# Reading the interface between a minibinder and a DUF4143 domain protein

The site on this target, a DUF4143 domain-containing protein from Eubacteriales, poses a mixed chemical problem. Its helices expose isoleucine, leucine and valine side chains, bordered by acidic groups, an arginine and a histidine. A binder has to cover greasy surface while accommodating charged neighbors that are costly to strip of water. All structures and outcomes below come from a computational model, so they are plausible predictions that no experiment has checked.

The target sequence, which may be one domain of the protein: MENIIFNELIIRECSVDIGIVYGNEKNANGKVTPVAREIDFIATSGGKKTYIQSAYALETEEKAVIENKPFSLTGDSFPKIIVRHDIRKRWYDDKGILNISVIDFLLDDSLV

The starting binder, 71 residues long: SRIERVRRRFLPILQVSDVDEALDALFDFYPDVSDAEIFQLAEAYVRESGSTESVESFYRRARRYRDRAAQ

Predicted starting complex, target first:
Amino acid sequence: MENIIFNELIIRECSVDIGIVYGNEKNANGKVTPVAREIDFIATSGGKKTYIQSAYALETEEKAVIENKPFSLTGDSFPKIIVRHDIRKRWYDDKGILNISVIDFLLDDSLV
Amino acid sequence: SRIERVRRRFLPILQVSDVDEALDALFDFYPDVSDAEIFQLAEAYVRESGSTESVESFYRRARRYRDRAAQ
Repeated sequence: MENIIFNELIIRECSVDIGIVYGNEKNANGKVTPVAREIDFIATSGGKKTYIQSAYALETEEKAVIENKPFSLTGDSFPKIIVRHDIRKRWYDDKGILNISVIDFLLDDSLV
Repeated sequence: SRIERVRRRFLPILQVSDVDEALDALFDFYPDVSDAEIFQLAEAYVRESGSTESVESFYRRARRYRDRAAQ
């Protein structure tokens, strides 16, 4: 699935990077500690940036939390997208993160 | 062109879906695809996928999905 998304971003003529974002998060003890997290794709085109995570499925709330965590560390309001295979209809969460199927992502070139 | 964009995405979509799912999604997104555009997709699919299905057979199947989505 990641290869499909990568190739599509290249077809759309984006510059594509694997991203590392840095920030602070509370651990299990409530202590704020420094962290680094990966973002699968950072797509840039014409000064626009889009953060993209890919997941085959997010079957549990725990998996969804883990997949969403890097987006909280970007420090900006650029678009954030989770491309997944376990949903049919796209939706935005309460933080404005788009959840979209890989099929719809490939068909809708207005997103990136 | 629209059909060129669809054609370039159809085989990648089939890596994560079956043909019926892919056609449903395609015509949900593009409900107004013409018969000529569907025929071009069928030709490209048969040529590029190595399918033993005839172009005419695929064309008829795809057209049924388009007509259902248009309703």

At the start, the binder's helix 1 lay along the target's Ile4, Ile103, Leu106 and Leu107, with salt bridges to Glu8 and Asp109 and a backbone hydrogen bond to His85. Helix 2 added contacts with the target's Ile103, Leu107 and Asp108. Each mutant was made from the running best and compared with it.

## 1. Mutant S17E

The predicted effect of S17E was negative. The binder's Ser17, in the loop after helix 1, had grazed the target's Ile103, and with glutamate the model could no longer place the binder reliably. A longer, charged side chain may be hard to accommodate beside that nonpolar residue. The starting design remained the running best.

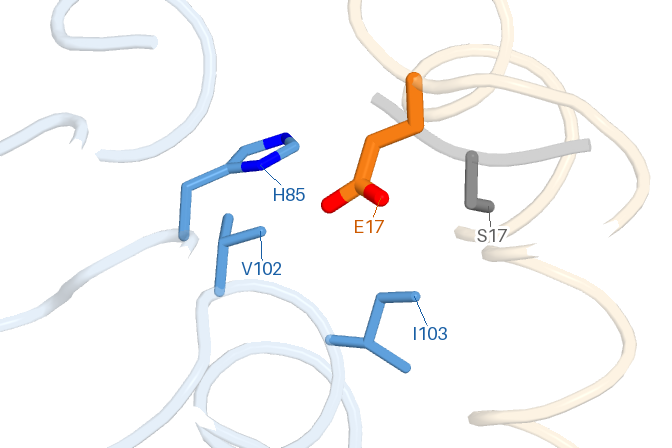
S17E near the target's His85, Val102 and Ile103, with the old side chain in gray, the new one in orange and target residues in blue. Dashes in these pictures mark polar contacts in a single prediction; some don't hold up in repeat predictions, and the text doesn't count them.

## 2. Mutant P12A

P12A was predicted to be advantageous and became the running best. In binder helix 1, Pro12 had lightly touched the target's Ile4 and Leu106, and alanine kept only the touch on Leu106. Nearby, the binder's Arg8 gained contact with the target's Ile11, while Arg9 moved from the target's Leu106 to Leu107 and took over Arg5's salt bridge to Asp109. The binder's Ile13 also left Leu106. Proline lacks the amide hydrogen needed for regular helical bonding, so the benefit probably came from a better-formed helix.

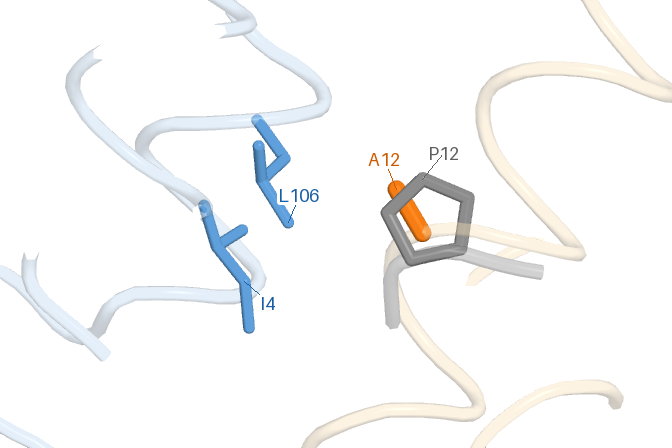
P12A beside the target's Ile4 and Leu106.

## 3. Mutant S49T

S49T was predicted to be tolerated, with no real change. Position 49, in binder helix 3, had no lasting contact with the target as serine or threonine, so the added methyl group had nothing there to cover. Ser49 was kept.

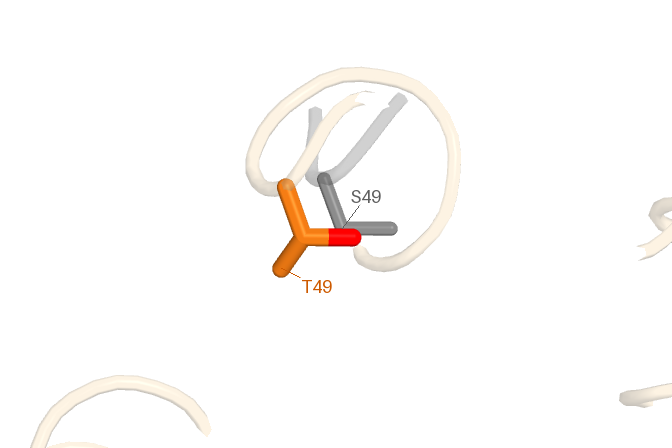
S49T, with no target residue close enough to draw.

## 4. Mutant S17N

The calculation neither favored nor disfavored S17N. Where serine had only brushed the target's Ile103, asparagine rested against it and hydrogen-bonded to His85. The binder's Ile13, Val16 and Phe29 also gained contacts, although Val16 lost the target's Val102. This loop position evidently accepted a short, neutral amide more readily than glutamate, but the new contacts brought no net gain, and Ser17 stayed.

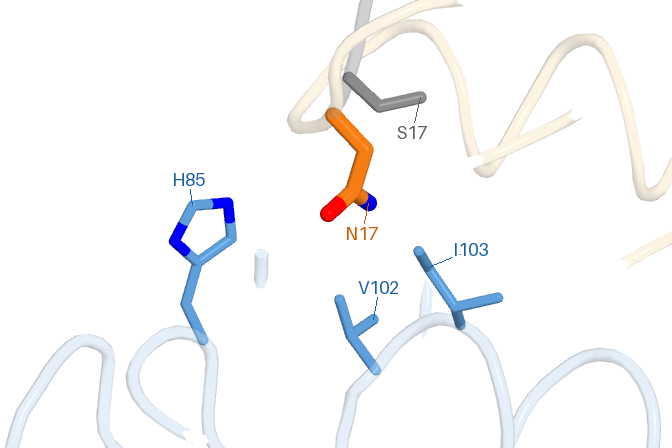
S17N near the target's His85, Val102 and Ile103.

## 5. Mutant V16P

V16P was predicted to be severely damaging and was discarded. Val16, at the end of binder helix 1, had sat against the target's His85 and Val102 and made a backbone hydrogen bond to His85. The mutant had no dependable binding geometry. Proline's ring restricts the backbone and may have distorted the turn that presented those contacts.

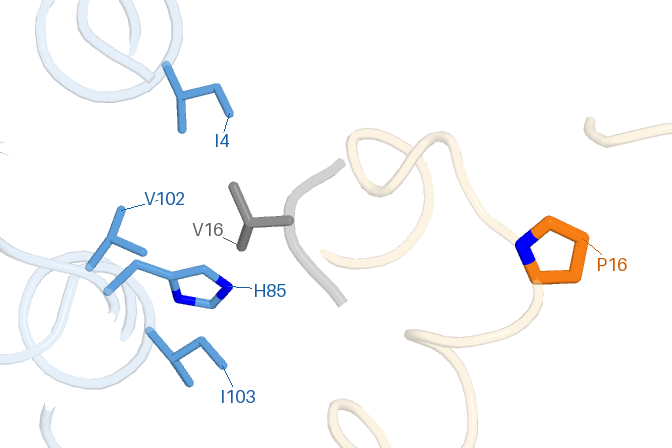
V16P laid onto the earlier design's pose, with the target's Ile4, His85, Val102 and Ile103.

## 6. Mutant L26P

The calculation strongly disfavored L26P, so Leu26 was retained. This residue of binder helix 2 had only skimmed the target's Leu107, yet the mutant's placement became uncertain. So light a contact hardly explains the loss. More likely, proline disrupted the helix or removed a leucine that supported the binder's fold.

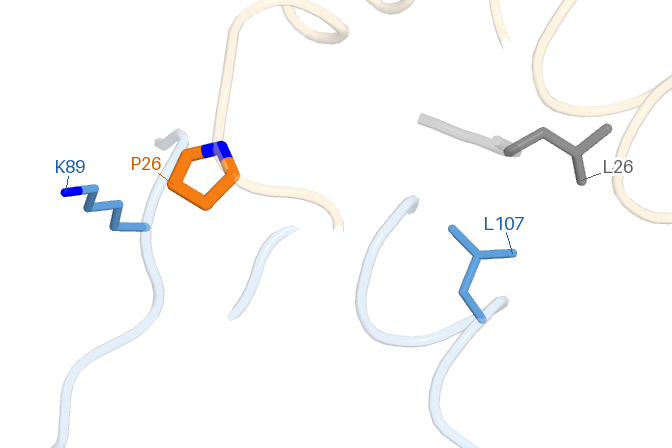
L26P laid onto the earlier design's pose, with the target's Lys89 and Leu107.

## 7. Mutant I13V

For I13V the predicted effect was positive, and the mutation was carried forward. Valine in binder helix 1 lay against the target's Ile103 and Leu107, just as isoleucine had. The binder's Arg9 gained packing against the target's Asp109, while Val16 lost its packing against His85. Valine is still branched and nonpolar but one carbon smaller, which may have let the helix settle better; the contacts alone gave no clear explanation.

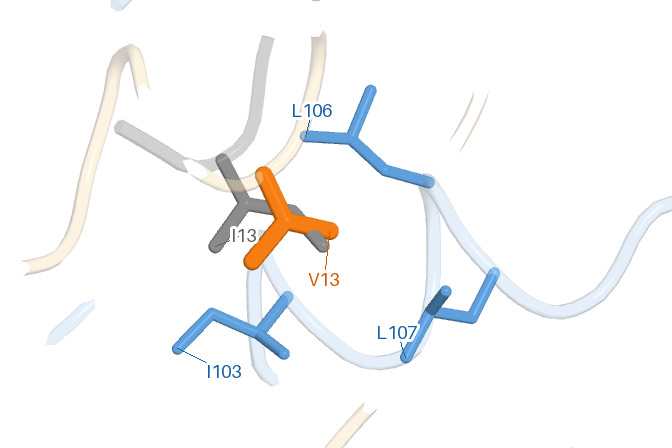
I13V beside the target's Ile103, Leu106 and Leu107.

## 8. Mutant S49T

On the updated binder, S49T again had a neutral predicted effect. Neither side chain at this helix 3 position engaged the target steadily, and the running best was unchanged.

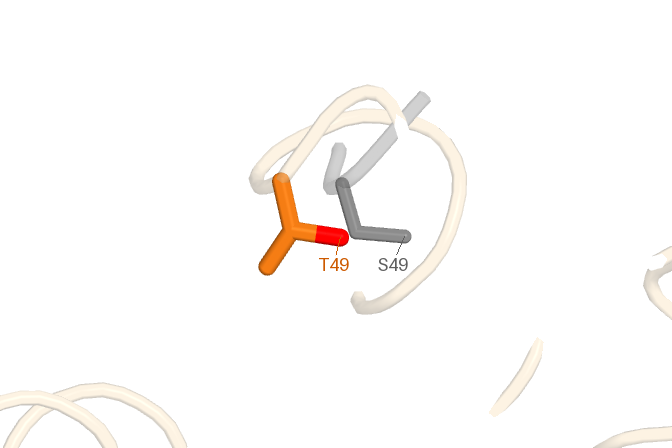
S49T in the updated binder, with no target residue near enough to show.

## 9. Mutant F29Y

F29Y was favored by the calculation and joined the running best. Phe29, in binder helix 2, had rested on the target's Leu107 and Asp108. Tyrosine preserved those contacts, leaned against Asp104 and formed hydrogen bonds to Arg90 and Asp104, although the binder's Arg9 lost its packing against Asp109. Tyrosine probably suited this boundary because its ring could cover the leucine while its hydroxyl, both a donor and an acceptor, met the charged rim.

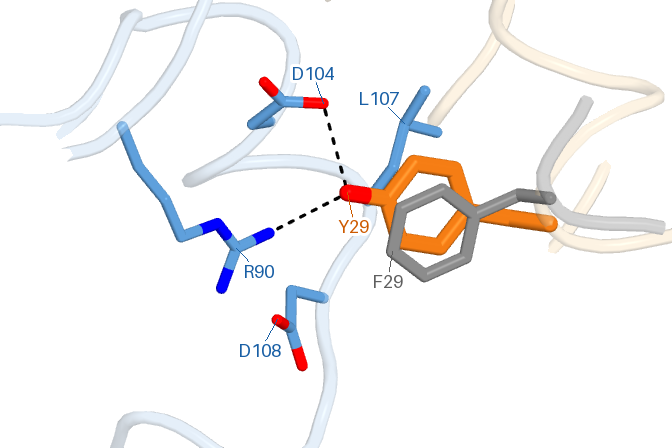
F29Y with the target's Arg90, Asp104, Leu107 and Asp108.

## 10. Mutant R9M

R9M was predicted to be damaging and was not kept. Arg9, in binder helix 1, had formed salt bridges with the target's Glu8 and Asp109, hydrogen-bonded to the Leu106 backbone and lain against Leu107, though it sat near the like charge of Arg12. Methionine merely rested against Asp109. New contacts from the binder's Ala12 to Leu106 and Tyr30 to the Leu107 backbone did not compensate. The likely cost was putting a nonpolar side chain among groups that need polar partners.

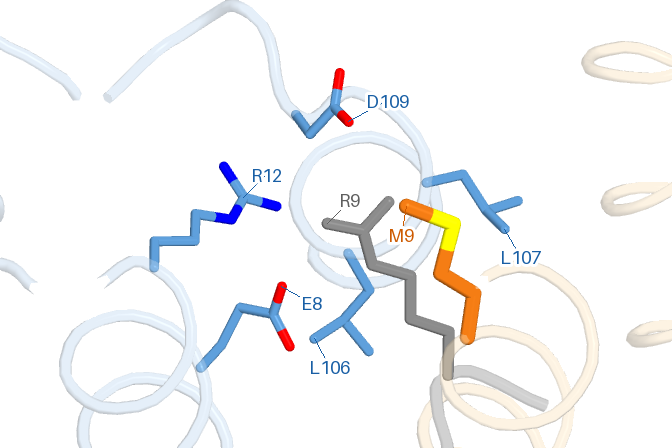
R9M among the target's Glu8, Arg12, Leu106, Leu107 and Asp109.

## 11. Mutant V16I+A25L+L26D

The predicted effect of V16I+A25L+L26D was strongly negative, and all three mutations were dropped. In the binder, Val16 of helix 1 had met the target's His85 and Val102, Ala25 of helix 2 had grazed Ile103 and Leu107, and Leu26 had grazed Leu107. The model found no convincing arrangement for the mutant. Extra bulk at 16 or 25, or a charge at 26, could each have been responsible.

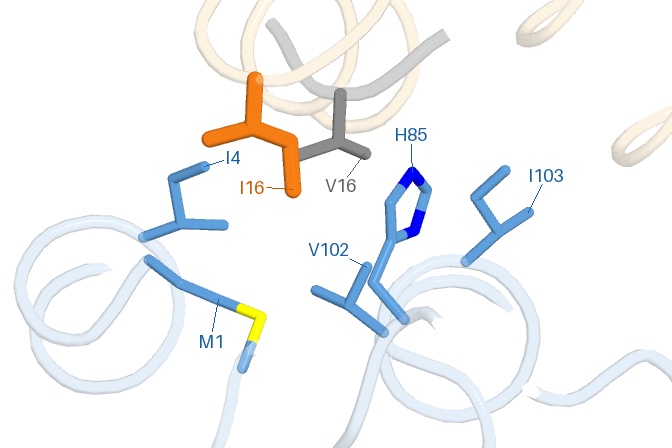
V16I with the target's Met1, Ile4, His85, Val102 and Ile103.

## 12. Mutant R9Q+A12I+V16A

R9Q+A12I+V16A was heavily disfavored by the calculation, leaving the running best as it was. All three mutations lay in binder helix 1, where Arg9 had bridged the target's Glu8 and Asp109, Ala12 had brushed Ile4 and Leu106, and Val16 had met His85 and Val102. No trustworthy complex emerged. The mutant removed a charge, enlarged one nonpolar side chain and shrank another, and these effects could not be separated.

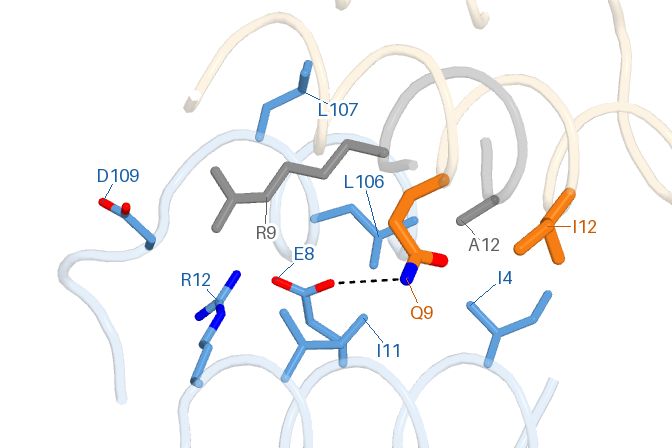
R9Q and A12I with the target's Ile4, Glu8, Ile11, Arg12, Leu106, Leu107 and Asp109.

## 13. Mutant Q15A

Q15A was predicted to be tolerated but offered no advantage. Gln15, in binder helix 1, had lain against the target's Ile4, which alanine only just reached. That contact apparently mattered little, or alanine's preference for helices offset its weakening. Gln15 remained.

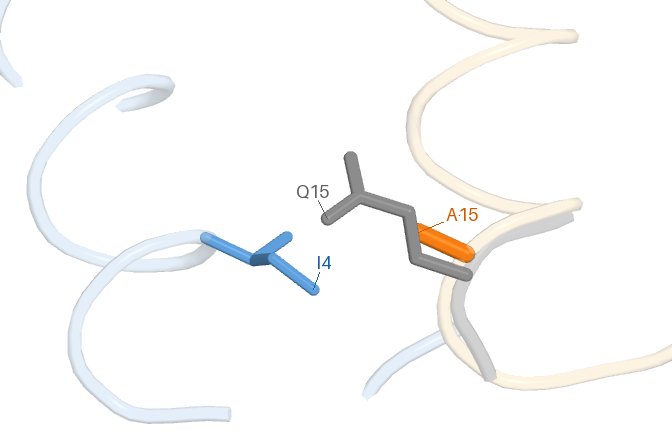
Q15A beside the target's Ile4.

## 14. Mutant R9Q+D28Q+R63K

R9Q+D28Q+R63K was predicted to be advantageous, and all three mutations entered the running best. In binder helix 1, Gln9 gave up arginine's salt bridges but kept the hydrogen bond to the target's Leu106 backbone and the contact with Leu107. It also hydrogen-bonded to Asp109 and removed the like-charge pairing with Arg12, while the binder's Ala12 settled against Leu106. Binder positions 28 (helix 2) and 63 (helix 4) had no persistent target contact before or after.

Glutamine's amide may have supplied the hydrogen bonding that methionine lacked, without arginine's repulsion. However, the other two mutations could have acted through the fold or overall charge, so credit cannot go to R9Q alone. The result also suggested that mutant 12 owed its outcome more to A12I or V16A.

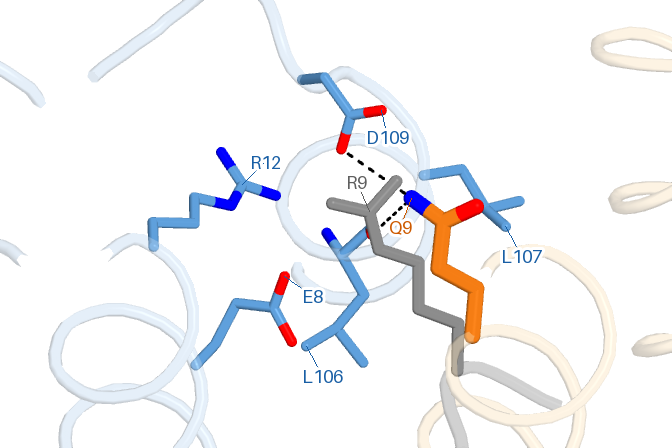
R9Q among the target's Glu8, Arg12, Leu106, Leu107 and Asp109.

## 15. Mutant Y30K+F58I+A70L

Y30K+F58I+A70L had essentially no predicted effect and was not adopted. In the loop after binder helix 2, Lys30 formed a salt bridge with the target's Asp109, which tyrosine had only brushed. Positions 58 and 70, in helix 4, made no steady target contact either way. The binder's Arg5 replaced Arg8 as the partner of the target's Glu8 and came near the like charge of Arg12, while Gln9 lost contact with Leu107. Gains and losses may have canceled.

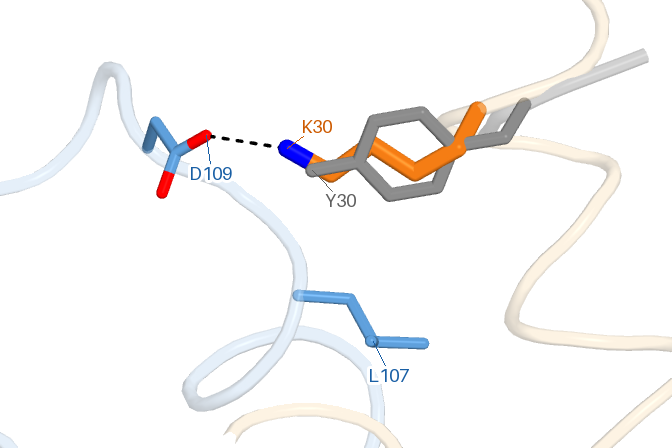
Y30K near the target's Leu107 and Asp109.

## 16. Mutant Y59F

The calculation was indifferent to Y59F. Neither ring at this position in binder helix 4 made lasting contact with the target, so removing the hydroxyl cost no interface bond. Tyr59 was kept.

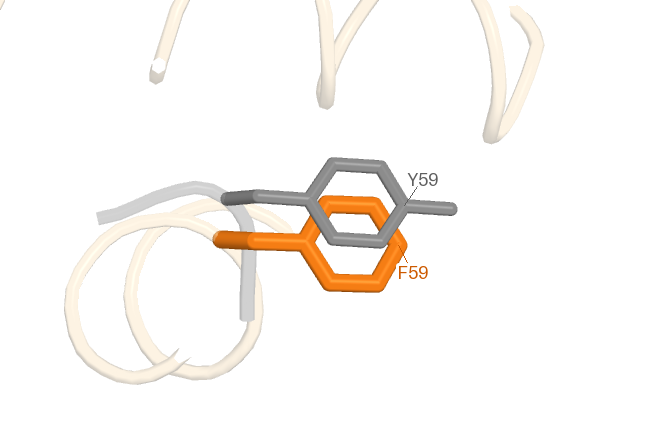
Y59F, with no target residue within drawing range.

## 17. Mutant Q9R+E21Y+L26E

Q9R+E21Y+L26E was predicted to be highly damaging and was set aside. The binder's Gln9, in helix 1, had engaged the target's Leu106, Leu107 and Asp109; in helix 2, Glu21 had rested on Ile103 and Leu26 had skimmed Leu107. The mutant could not be positioned with any certainty. Arg9 had been present in well-defined complexes, so suspicion fell mainly on the bulky ring at 21 or the charge at 26, though neither was tested alone.

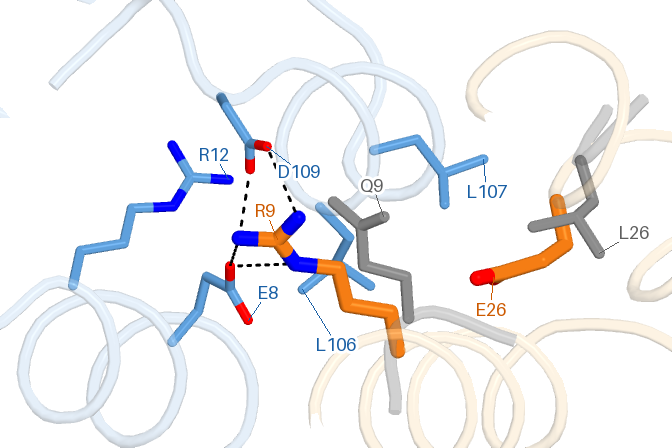
Q9R and L26E with the target's Glu8, Arg12, Leu106, Leu107 and Asp109.

## 18. Mutant Y30K

Alone, Y30K was predicted to be tolerated without benefit, and Tyr30 stayed. Lysine in this binder loop again turned a light touch on the target's Asp109 into a salt bridge. Again the binder's Arg5 took over the target's Glu8 from Arg8 and approached Arg12. That repulsion, or the cost of pulling charged groups from water, may have absorbed the gain.

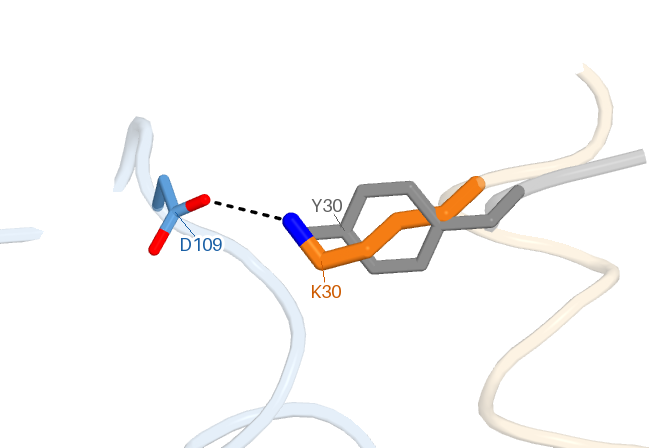
Y30K beside the target's Asp109.

## What this target wants from a binder

The best design overall came from mutant 14 and carried R9Q+P12A+I13V+D28Q+F29Y+R63K. The calculation favored it by a wide margin over the start and modelled its interface confidently.

The final sequence: SRIERVRRQFLAVLQVSDVDEALDALFQYYPDVSDAEIFQLAEAYVRESGSTESVESFYRRAKRYRDRAAQ

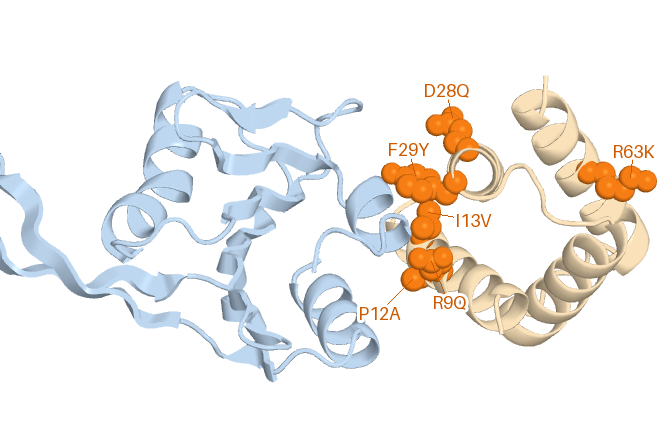
The whole final complex, with the target in pale blue, the binder in pale orange and side chains that differ from the start as orange spheres.

The predictions favored compact nonpolar side chains along binder helix 1: Ala12 against the target's Leu106, Val13 against Ile103, Leu106 and Leu107, and Val16 against Val102, with its backbone bonded to His85. The binder's Glu21 and Gln15 covered the target's Ile103 and Ile4, respectively, though alanine served about as well at 15.

At the rim, the predictions favored side chains that combine packing with hydrogen bonding. The binder's Tyr29 covered the target's Leu107 while bonding to Arg90 and Asp104. Position 9 appeared to need a polar group for the target's Leu106 backbone and Asp109, with glutamine favored as part of a triple mutant. The binder's Arg5 and Arg8 paired with the target's Asp109 and Glu8, respectively, but an added salt bridge from position 30 brought no predicted gain, nor did the tested mutations at 49 and 59, away from the interface.

The predictions argued against proline at binder positions 12, 16 and 26, glutamate at 17 and methionine at 9. They also favored keeping Leu26, since every mutant that replaced it fared far worse, although the acidic replacements were tested only alongside other mutations.